# Designing a Helical Minibinder Against a CBS Domain Protein

The target is a bacterial CBS domain-containing protein, and the binder is a 94-residue helical minibinder. Residues are numbered sequentially along each chain.

Target sequence: MDVQEIMTPNPYCLNITDTIQHAAQEMKQHNIGVLPVCAGDTLAGIITDRDIVLGCVASGSLPGQCLVKEYMTANPFNVSPQTNIEEALQVMSREQIRRLCVIQNGHVVGMLSLGDLVQHLPNDSRISQALAQISEPVRGQLPVGVA

Starting binder sequence: GRRVLRIIERAARSRDPYRAYRRMRRVLEEFQRAERYLSERDRQAARNIEYLLDAFRRAVEENGGRPNEMIDAALYVIVRSLLIVYRRNRRLFD

Here is the predicted structure of the unmutated complex.
């Protein structure tokens, strides 16, 4: 079973010149926390509501004057429409992400969520292990005061 | 050392979009030559950057070689994307 069989096709994409305010409005309107960002039709990045809060709002910047290109994650992880769904789950587990852009020839053709995968995969230990890995904190720094 | 970083910096400051394109393309070619030493993450990033560079060139051609707001934004994005790959792989390119 390939990603293209279960993905959300033709997702809404922000433009690299869109404001953070516009991005937030689209997230609110569509009840979604993650959007792809494109330069024309080509995937350029991905932006989350967390990026908006931590990057723009927390710095005291005005969302109407900030551009998504400044706060998005560049070089976002992606898969092809022909990627096997088990492989897509392994990408989410390894990279600790719950959403993947699906691209063909650089163009965004879909979005794949962890929920989409779980609904179409056998309920076995591979799913449990992937969920545990995705849910672990990103290993970077342990709290200094642990001792 | 740091020749690749200086090319990226020159691309970022280029007023001529075709010169910016050529400089960014040179950096991408350095990444492609080093492909077997890059992570899967950075190989995928290089492929995506190539798609962005192709889109950038087409936008410049369609605008008669002149910059505009979209072309300048795309330049910013590609430079940032190149810097991320460079910084993760400084041992290869310094």
């Amino acid at each position: 079973m390939d990603v293209q069989e279960i993905m959300t096709p033709n997702p809404y994409c922000l433009n690299i010149t869109d404001t953070i305010q516009h991005a937030a409005q689209e997230m609110k309107q569509h009840n979604i926390g993650v959007l792809p960002v494109c330069a024309g039709d080509t995937l350029a990045g991905i932006i989350t509501d967390r990026d908006i809060v931590l990057g723009c709002v927390a710095s005291g910047s005005l969302p109407g004057q900030c551009l998504v290109k400044e706060y998005m994650t560049a070089n976002p992880f992606n898969v092809s429409p022909q990627t096997n769904i088990e492989e897509a789950l392994q990408v989410m587990s390894r990279e600790q992400i719950r959403r993947l852009c699906v691209i063909q020839n650089g163009h965004v053709v879909g979005m794949l969520s962890l929920g989409d995968l779980v609904q179409h995969l056998p309920n076995d230990s591979r799913i449990s292990q992937a969920l545990a890995q995705i849910s672990e904190p990103v290993r970077g720094q342990l709290p200094v005061g642990v001792a | 050392g740091r020749r690749v970083l200086r090319i990226i910096e020159r691309a970022a400051r280029s007023r001529d979009p075709y010169r910016a394109y050529r400089r960014m393309r040179r950096v991408l070619e350095e990444f492609q030559r080093a492909e077997r030493y890059l992570s899967e993450r950075d190989r995928q990033a290089a492929r995506n950057i190539e798609y962005l560079l192709d889109a950038f060139r087409r936008a410049v051609e369609e605008n008669g070689g002149r910059p505009n707001e979209m072309i300048d934004a795309a330049l910013y994005v590609i430079v940032r994307s190149l810097l991320i790959v460079y910084r993760r792989n400084r041992r290869l390119f310094d």

CBS domains usually occur in pairs, and many bind adenosine-containing nucleotides. Structures and outcomes alike are computed here; nothing about binding has been measured.

The binder meets the target through its helices 3 and 4. In the starting model, helix 3 places Arg41 against target Phe77, Gln44 and Ala45 near target Asn78 and Asn75, Tyr51 over target Asn105 and Gly106, and Leu52 against target Thr42 and Ala44. Helix 4 runs past target Ile16, Lys69, Glu70 and Met72, using Met70, Ala73, Tyr76, Val77 and Arg80, and its Ser81 hydrogen-bonds to target Asn75. The surface is thus mixed: small and greasy patches lie beside polar loops and a positively charged lysine.

Each step mutates the best design so far, called the parent, and compares the result with it.

## Step 1: p.Ala45Lys

This mutation, on binder helix 3, is predicted to be very harmful, so the parent stays. In the parent, the small Ala45 rests against target Asn75. With lysine there, the model no longer settles on a trustworthy placement at the site. A likely reason is that a long, charged side chain is hard to fit where a methyl group sat close to the target.

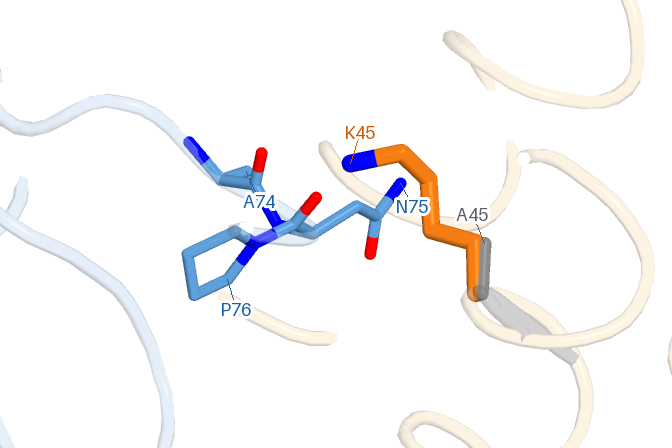
Close-up of p.Ala45Lys laid onto the parent's pose, with the old side chain in gray, the new one in orange and target Ala74, Asn75 and Pro76 in blue. Here and below, any dashes link polar atoms that lie close in one sampled model; a bond that most other predictions lack is treated as absent in the text.

## Step 2: p.Tyr51Leu

Replacing this helix 3 tyrosine with leucine is expected to hurt badly, and the parent is kept. Tyr51 lies against target Asn105 and Gly106, and the variant yields no reliable docked model. Leucine is greasy too, but it is smaller and lacks both the aromatic ring and the hydroxyl; losing that broad, partly polar surface probably matters here.

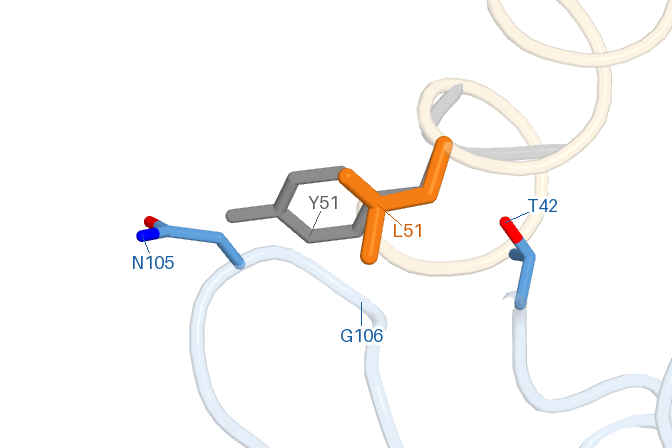
Close-up of p.Tyr51Leu laid onto the parent's pose, with target Thr42, Asn105 and Gly106.

## Step 3: p.Arg19Glu, p.Glu69Arg and p.Met70Glu

Together these three mutations bring a predicted gain, and the triple mutant becomes the new parent. Residue 19, on helix 2, has no steady target contact before or after. On helix 4, Glu69 only grazed target Thr17, whereas Arg69 hydrogen-bonds to that residue's backbone. Next to it, Met70 gives up its contact with target Ile16, and Glu70 merely brushes Thr17. The new hydrogen bond may contribute, but the three changes were made together, so none can be credited alone.

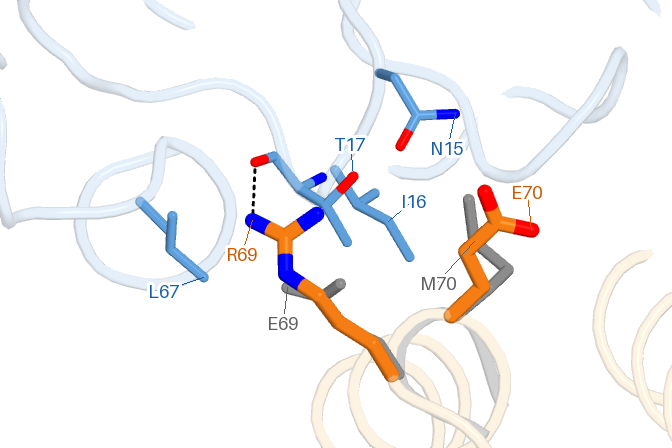
Close-up of p.Met70Glu and p.Glu69Arg, with target Asn15, Ile16, Thr17 and Leu67.

## Step 4: p.Leu52Ile, p.Ala73Ser and p.Arg80Glu

This combination carries a large predicted loss; the parent from step 3 remains. Before the change, Leu52 sits against target Thr42 and Ala44, Ala73 against target Ile16 and Lys69, and Arg80 hydrogen-bonds to the backbone of target Lys69 and Met72. Afterwards the binder has no dependable position. Swapping Arg80 for glutamate reverses the charge at a hydrogen-bonding position, which may be part of the problem, but the step cannot separate the three mutations.

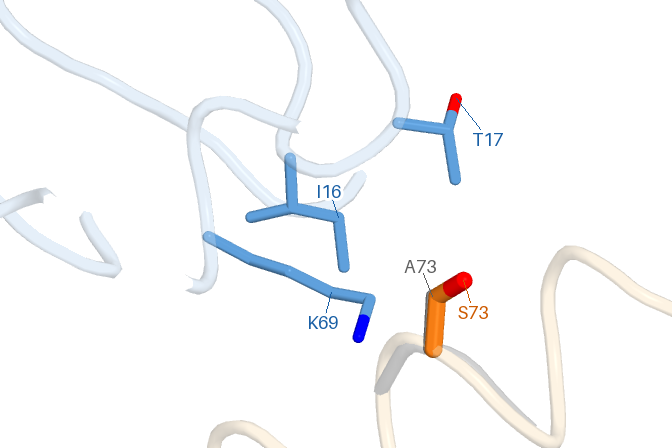
Close-up of p.Ala73Ser laid onto the parent's pose, with target Ile16, Thr17 and Lys69.

## Step 5: p.Ala45Lys

The mutation from step 1 returns, now in the improved parent, and again is predicted to be very harmful. The parent does not change. Ala45 still rests against target Asn75, and lysine again leaves the model without a believable placement. The mutations gained in step 3 do not make room for it, which fits the idea that this spot suits a small, uncharged side chain.

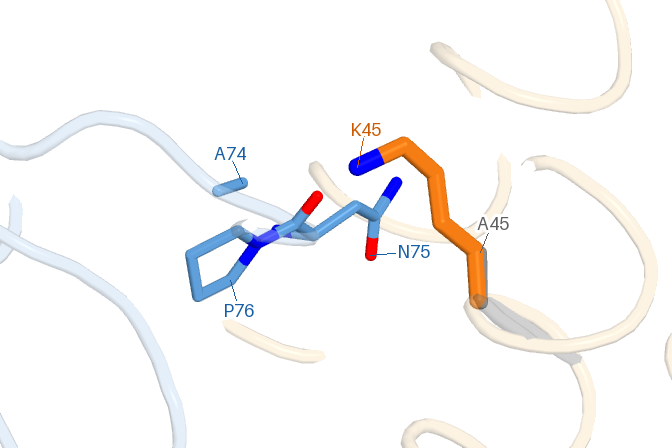
Close-up of p.Ala45Lys laid onto the parent's pose, with target Ala74, Asn75 and Pro76.

## Step 6: p.Asn48Phe

Phenylalanine at this helix 3 position is expected to hurt severely, so the mutation is dropped. Asn48 makes no steady contact with the target in the parent, yet the variant loses its well-defined docking. The listed contacts do not explain so large an effect.

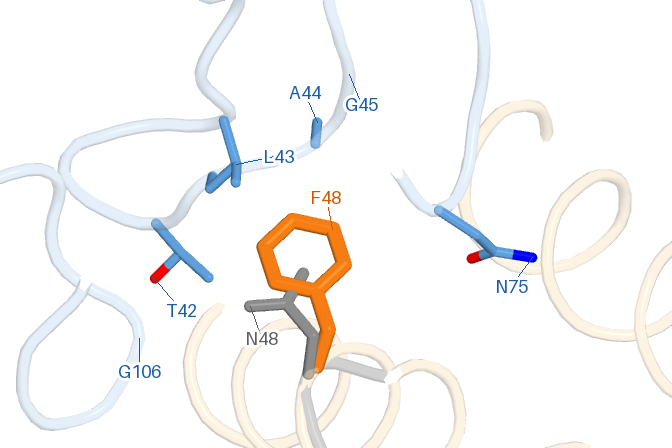
Close-up of p.Asn48Phe laid onto the parent's pose, with target Thr42, Leu43, Ala44, Gly45, Asn75 and Gly106.

## Step 7: p.Ala55Glu, p.Arg80Lys and p.Ile84Tyr

The trio is predicted to be very harmful, and the parent is retained. This time the binder is still placed on the target, but its pose shifts. On helix 3, Ala55 only grazed target Thr42, and Glu55 now skims target Ala39, Gly40, Asp41 and Thr42. On helix 4, Lys80 keeps a hydrogen bond to the backbone of target Met72 but loses the one to Lys69, while Tyr84 gains a contact with target Asn75. The backbone hydrogen bond from Ser81 to Asn75 disappears. Bringing a negative charge near target Asp41 may be unfavorable, though the combined test cannot assign blame.

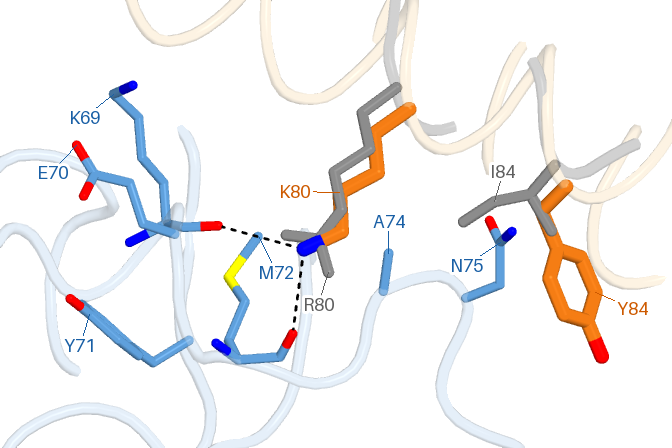
Close-up of p.Arg80Lys and p.Ile84Tyr, with target Lys69, Glu70, Tyr71, Met72, Ala74 and Asn75.

## Step 8: p.Asn48Ser

Serine at position 48 also brings a large predicted loss, and the parent carries on unchanged. Asn48 still shows no steady target contact, and the serine variant finds no convincing pose. Since a larger, aromatic residue and a smaller, polar one both fail here, bulk alone cannot be the reason. The contacts leave the cause open.

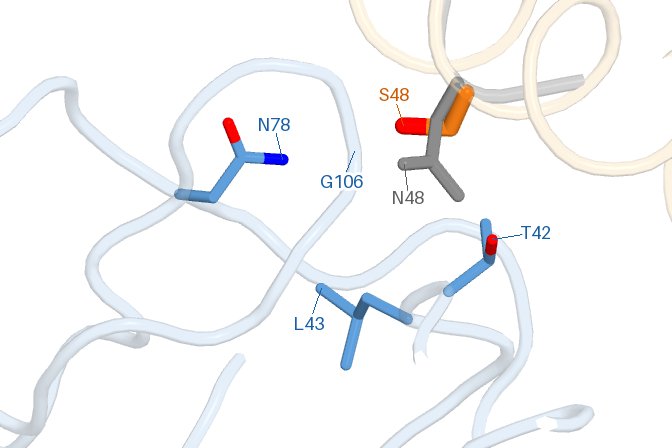
Close-up of p.Asn48Ser laid onto the parent's pose, with target Thr42, Leu43, Asn78 and Gly106.

## Step 9: p.Ala73Val

Adding two methyl groups on helix 4 is expected to be strongly harmful; the parent stays in place. Ala73 lies close against target Ile16 and Lys69, and with valine the modelled complex loses its clear arrangement. Valine is just as nonpolar as alanine, so the likelier issue is its extra bulk at a close contact.

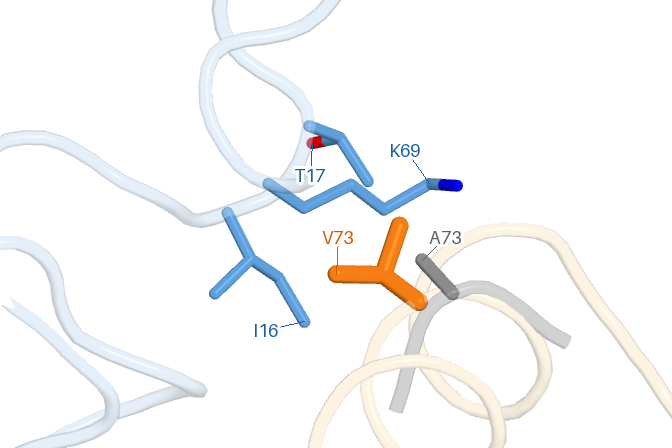
Close-up of p.Ala73Val laid onto the parent's pose, with target Ile16, Thr17 and Lys69.

## Step 10: p.Ala55Ile

Isoleucine at position 55 is predicted to hurt a great deal, and it is not carried forward. Ala55, on helix 3, just grazes target Thr42. The larger side chain leaves the docking unresolved, perhaps because there is too little space for it between the helix and the target.

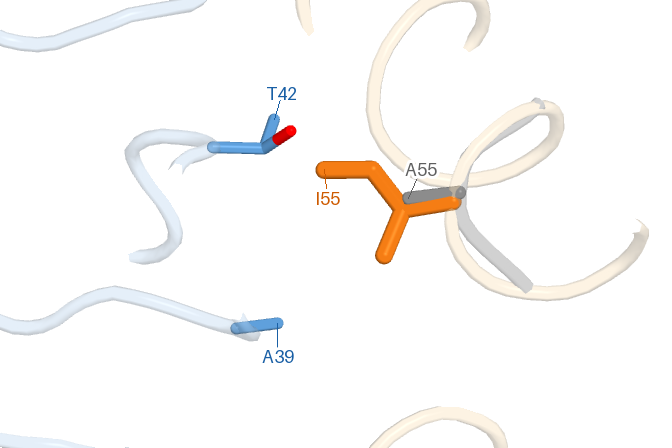
Close-up of p.Ala55Ile laid onto the parent's pose, with target Ala39 and Thr42.

## Step 11: p.Ala59Met

One helical turn further along helix 3, this mutation is predicted to be helpful, and it gives a new parent. Ala59 had no steady target contact; Met59 rests against target Ala39. A long, nonpolar side chain plausibly adds greasy contact where alanine was too short to reach.

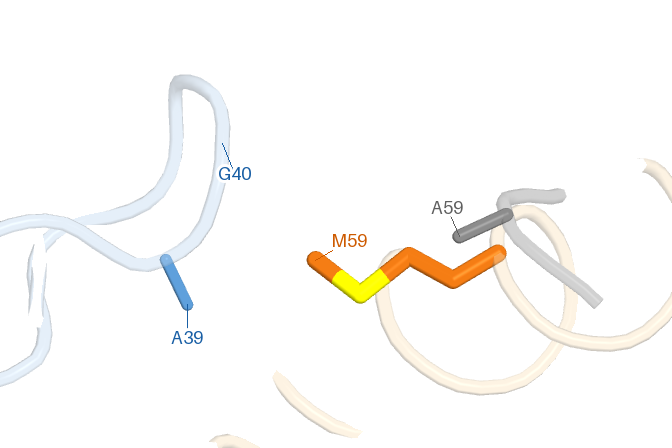
Close-up of p.Ala59Met, with target Ala39 and Gly40.

## Step 12: p.Leu52Met, p.Ala55Gly and p.Val77Phe

These three mutations together produce a large predicted loss, leaving the step 11 parent in place. In that parent, Leu52 contacts target Thr42 and Ala44, Ala55 grazes target Ala39 and Thr42, and Val77, on helix 4, sits among target Ile16, Lys69 and Met72. The triple mutant has no settled placement. Phenylalanine may be too large for Val77's position, and glycine can loosen a helix, but neither effect is isolated here.

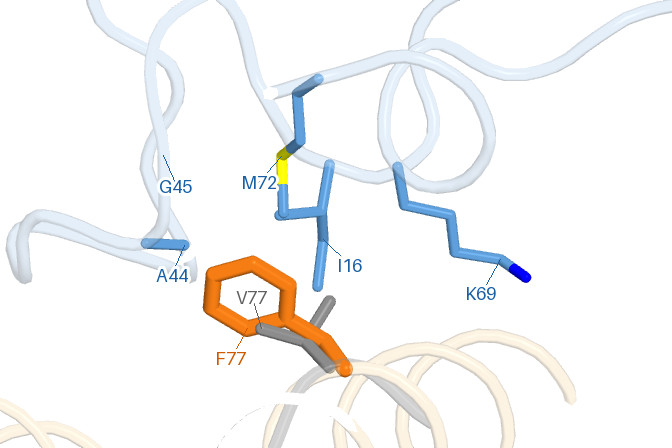
Close-up of p.Val77Phe laid onto the parent's pose, with target Ile16, Ala44, Gly45, Lys69 and Met72.

## Step 13: p.Ser81Asn

This helix 4 mutation is predicted to be harmful, though the loss is smaller than the severe ones above. The parent is kept. Ser81 hydrogen-bonds to target Asn75 through both its backbone and its side chain. Asn81 still lies against Asn75 but makes neither bond, and binder Gln44 loses its contact with target Asn78. Asparagine is polar too, so the inference is that serine's smaller size suits this spot.

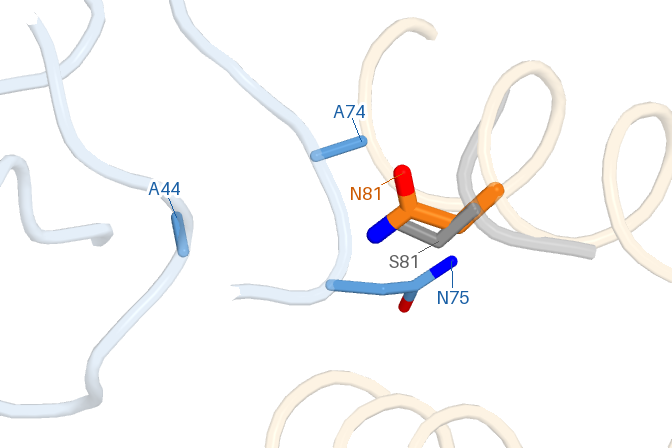
Close-up of p.Ser81Asn, with target Ala44, Ala74 and Asn75.

## Step 14: p.Tyr76Phe

Removing this hydroxyl is predicted to be harmless, with no clear change either way, so the parent is not replaced. Both Tyr76 and Phe76, on helix 4, rest against target Lys69. The aromatic ring seems to do the work, with the hydroxyl adding little.

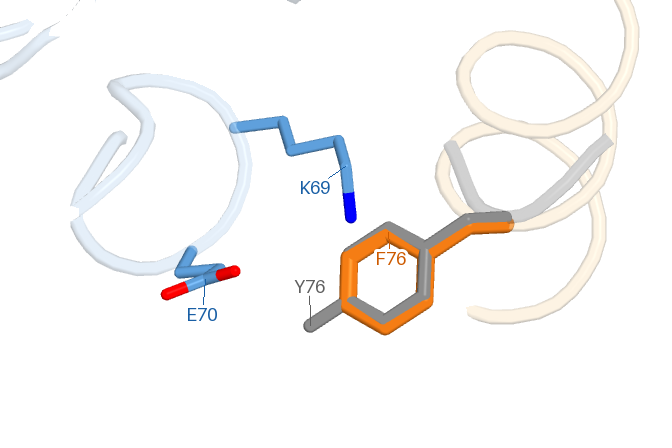
Close-up of p.Tyr76Phe, with target Lys69 and Glu70.

## Step 15: p.Arg41Met

Trading arginine for methionine on helix 3 is also expected to be neutral, and the same parent continues. Either side chain lies against target Phe77, and in the variant binder Arg69 also touches target Thr17. Since both have long, flexible chains that can cover an aromatic ring, the positive charge appears dispensable for this contact.

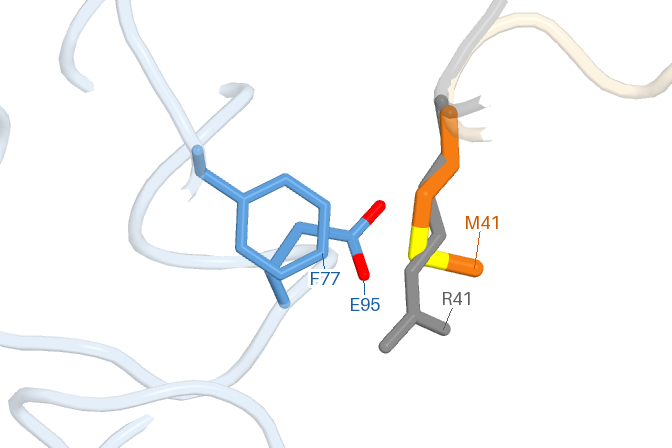
Close-up of p.Arg41Met, with target Phe77 and Glu95.

## Step 16: p.Tyr76Arg

Arginine at position 76 is predicted to be very harmful, and the mutation is rejected. Where Tyr76 rests against target Lys69, Arg76 sets a second positive charge beside it. The backbone hydrogen bond from Ser81 to target Asn75 is lost as well. Repulsion between like charges is the probable cause, and it agrees with the neutral result for uncharged phenylalanine.

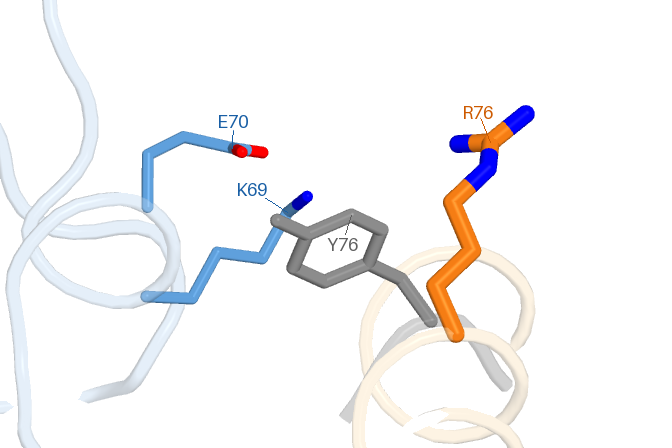
Close-up of p.Tyr76Arg, with target Lys69 and Glu70.

## Step 17: p.Gln44Asn

Shortening this helix 3 side chain brings a predicted gain, and the variant becomes the parent. Gln44 lay against target Asn78 and hydrogen-bonded to its backbone. Asn44 keeps that bond, adds another to Asn78, and touches target Phe77. Around it, binder Glu40 now contacts Phe77 while Arg41 no longer does, and Arg69 touches target Thr17. The shorter amide probably fits the polar loop better.

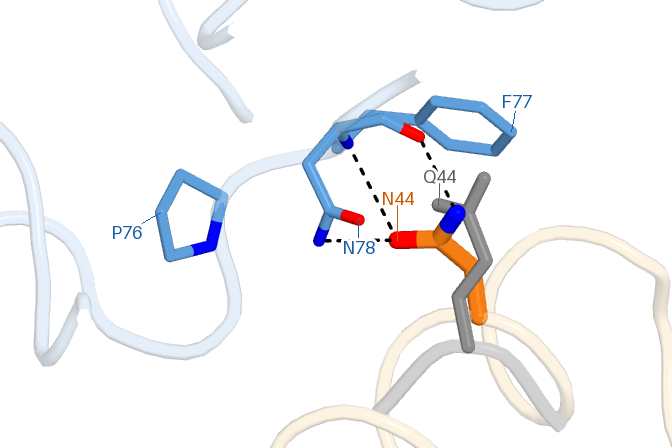
Close-up of p.Gln44Asn, with target Pro76, Phe77 and Asn78.

## Step 18: p.Asn44Tyr

Tyrosine at the same position is predicted to be harmful, and the step 17 parent stands. Tyr44 only skims target Phe77, Asn78 and Val91, and both hydrogen bonds to Asn78 are gone. Arg41 regains its contact with Phe77 and Tyr76 reaches target Glu70, but Glu40 leaves Phe77. The new contacts apparently do not make up for the lost polar ones.

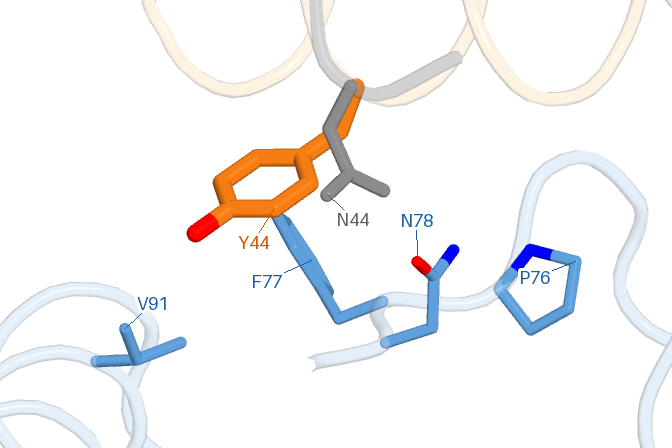
Close-up of p.Asn44Tyr, with target Pro76, Phe77, Asn78 and Val91.

## The Best Design

The best design is the one from step 17. It carries p.Arg19Glu, p.Gln44Asn, p.Ala59Met, p.Glu69Arg and p.Met70Glu, and is predicted to be a large improvement on the start.

Final binder sequence: GRRVLRIIERAARSRDPYEAYRRMRRVLEEFQRAERYLSERDRNAARNIEYLLDAFRRMVEENGGRPNREIDAALYVIVRSLLIVYRRNRRLFD

In its model, Glu40 and Arg41 also form salt bridges with target Arg94 and Glu95, respectively, and Asn48 hydrogen-bonds to the backbone of target Leu43.

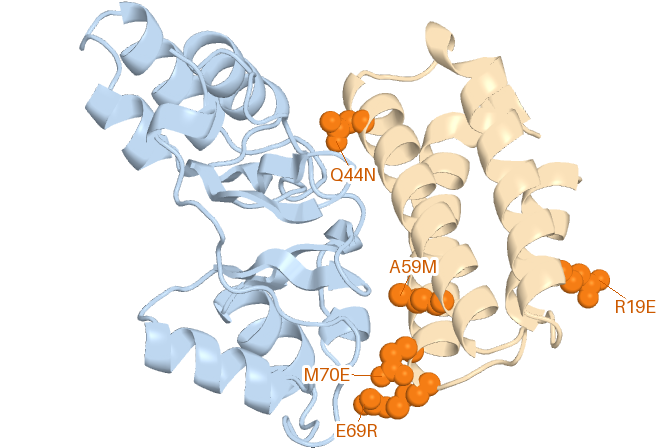
The whole final complex, with the target in pale blue, the binder in pale orange and the side chains that differ from the start as orange spheres.

## What This Target Wants from a Binder

The predictions favor a binder that fits closely with small residues and reaches out with larger ones only where there is room. On helix 3, position 45 should stay small and uncharged, since lysine fails there in two backgrounds. Position 55 also favors alanine: isoleucine fails alone, while glutamate and glycine fail only in combinations. Position 59, by contrast, rewards a long, nonpolar methionine against target Ala39.

Facing target Asn78, position 44 favors a short amide, with asparagine ahead of both glutamine and tyrosine. Position 48 should remain asparagine; its hydrogen bond to target Leu43 in the final model offers a possible reason, though the parents in which it was tested showed no steady contact. Tyrosine is preferred to leucine at 51, and position 41 accepts arginine or methionine.

On helix 4, position 73 favors alanine over the bulkier valine, and serine at 81 secures target Asn75 better than asparagine. Position 76 needs an aromatic ring near target Lys69 and should avoid positive charge. Leu52, Val77 and Arg80 make sustained contacts and are sensible to keep, but their replacements were tested only in groups. The same caution covers the helpful trio at 19, 69 and 70: Arg69's bond to target Thr17 is a plausible contributor, not a proven one.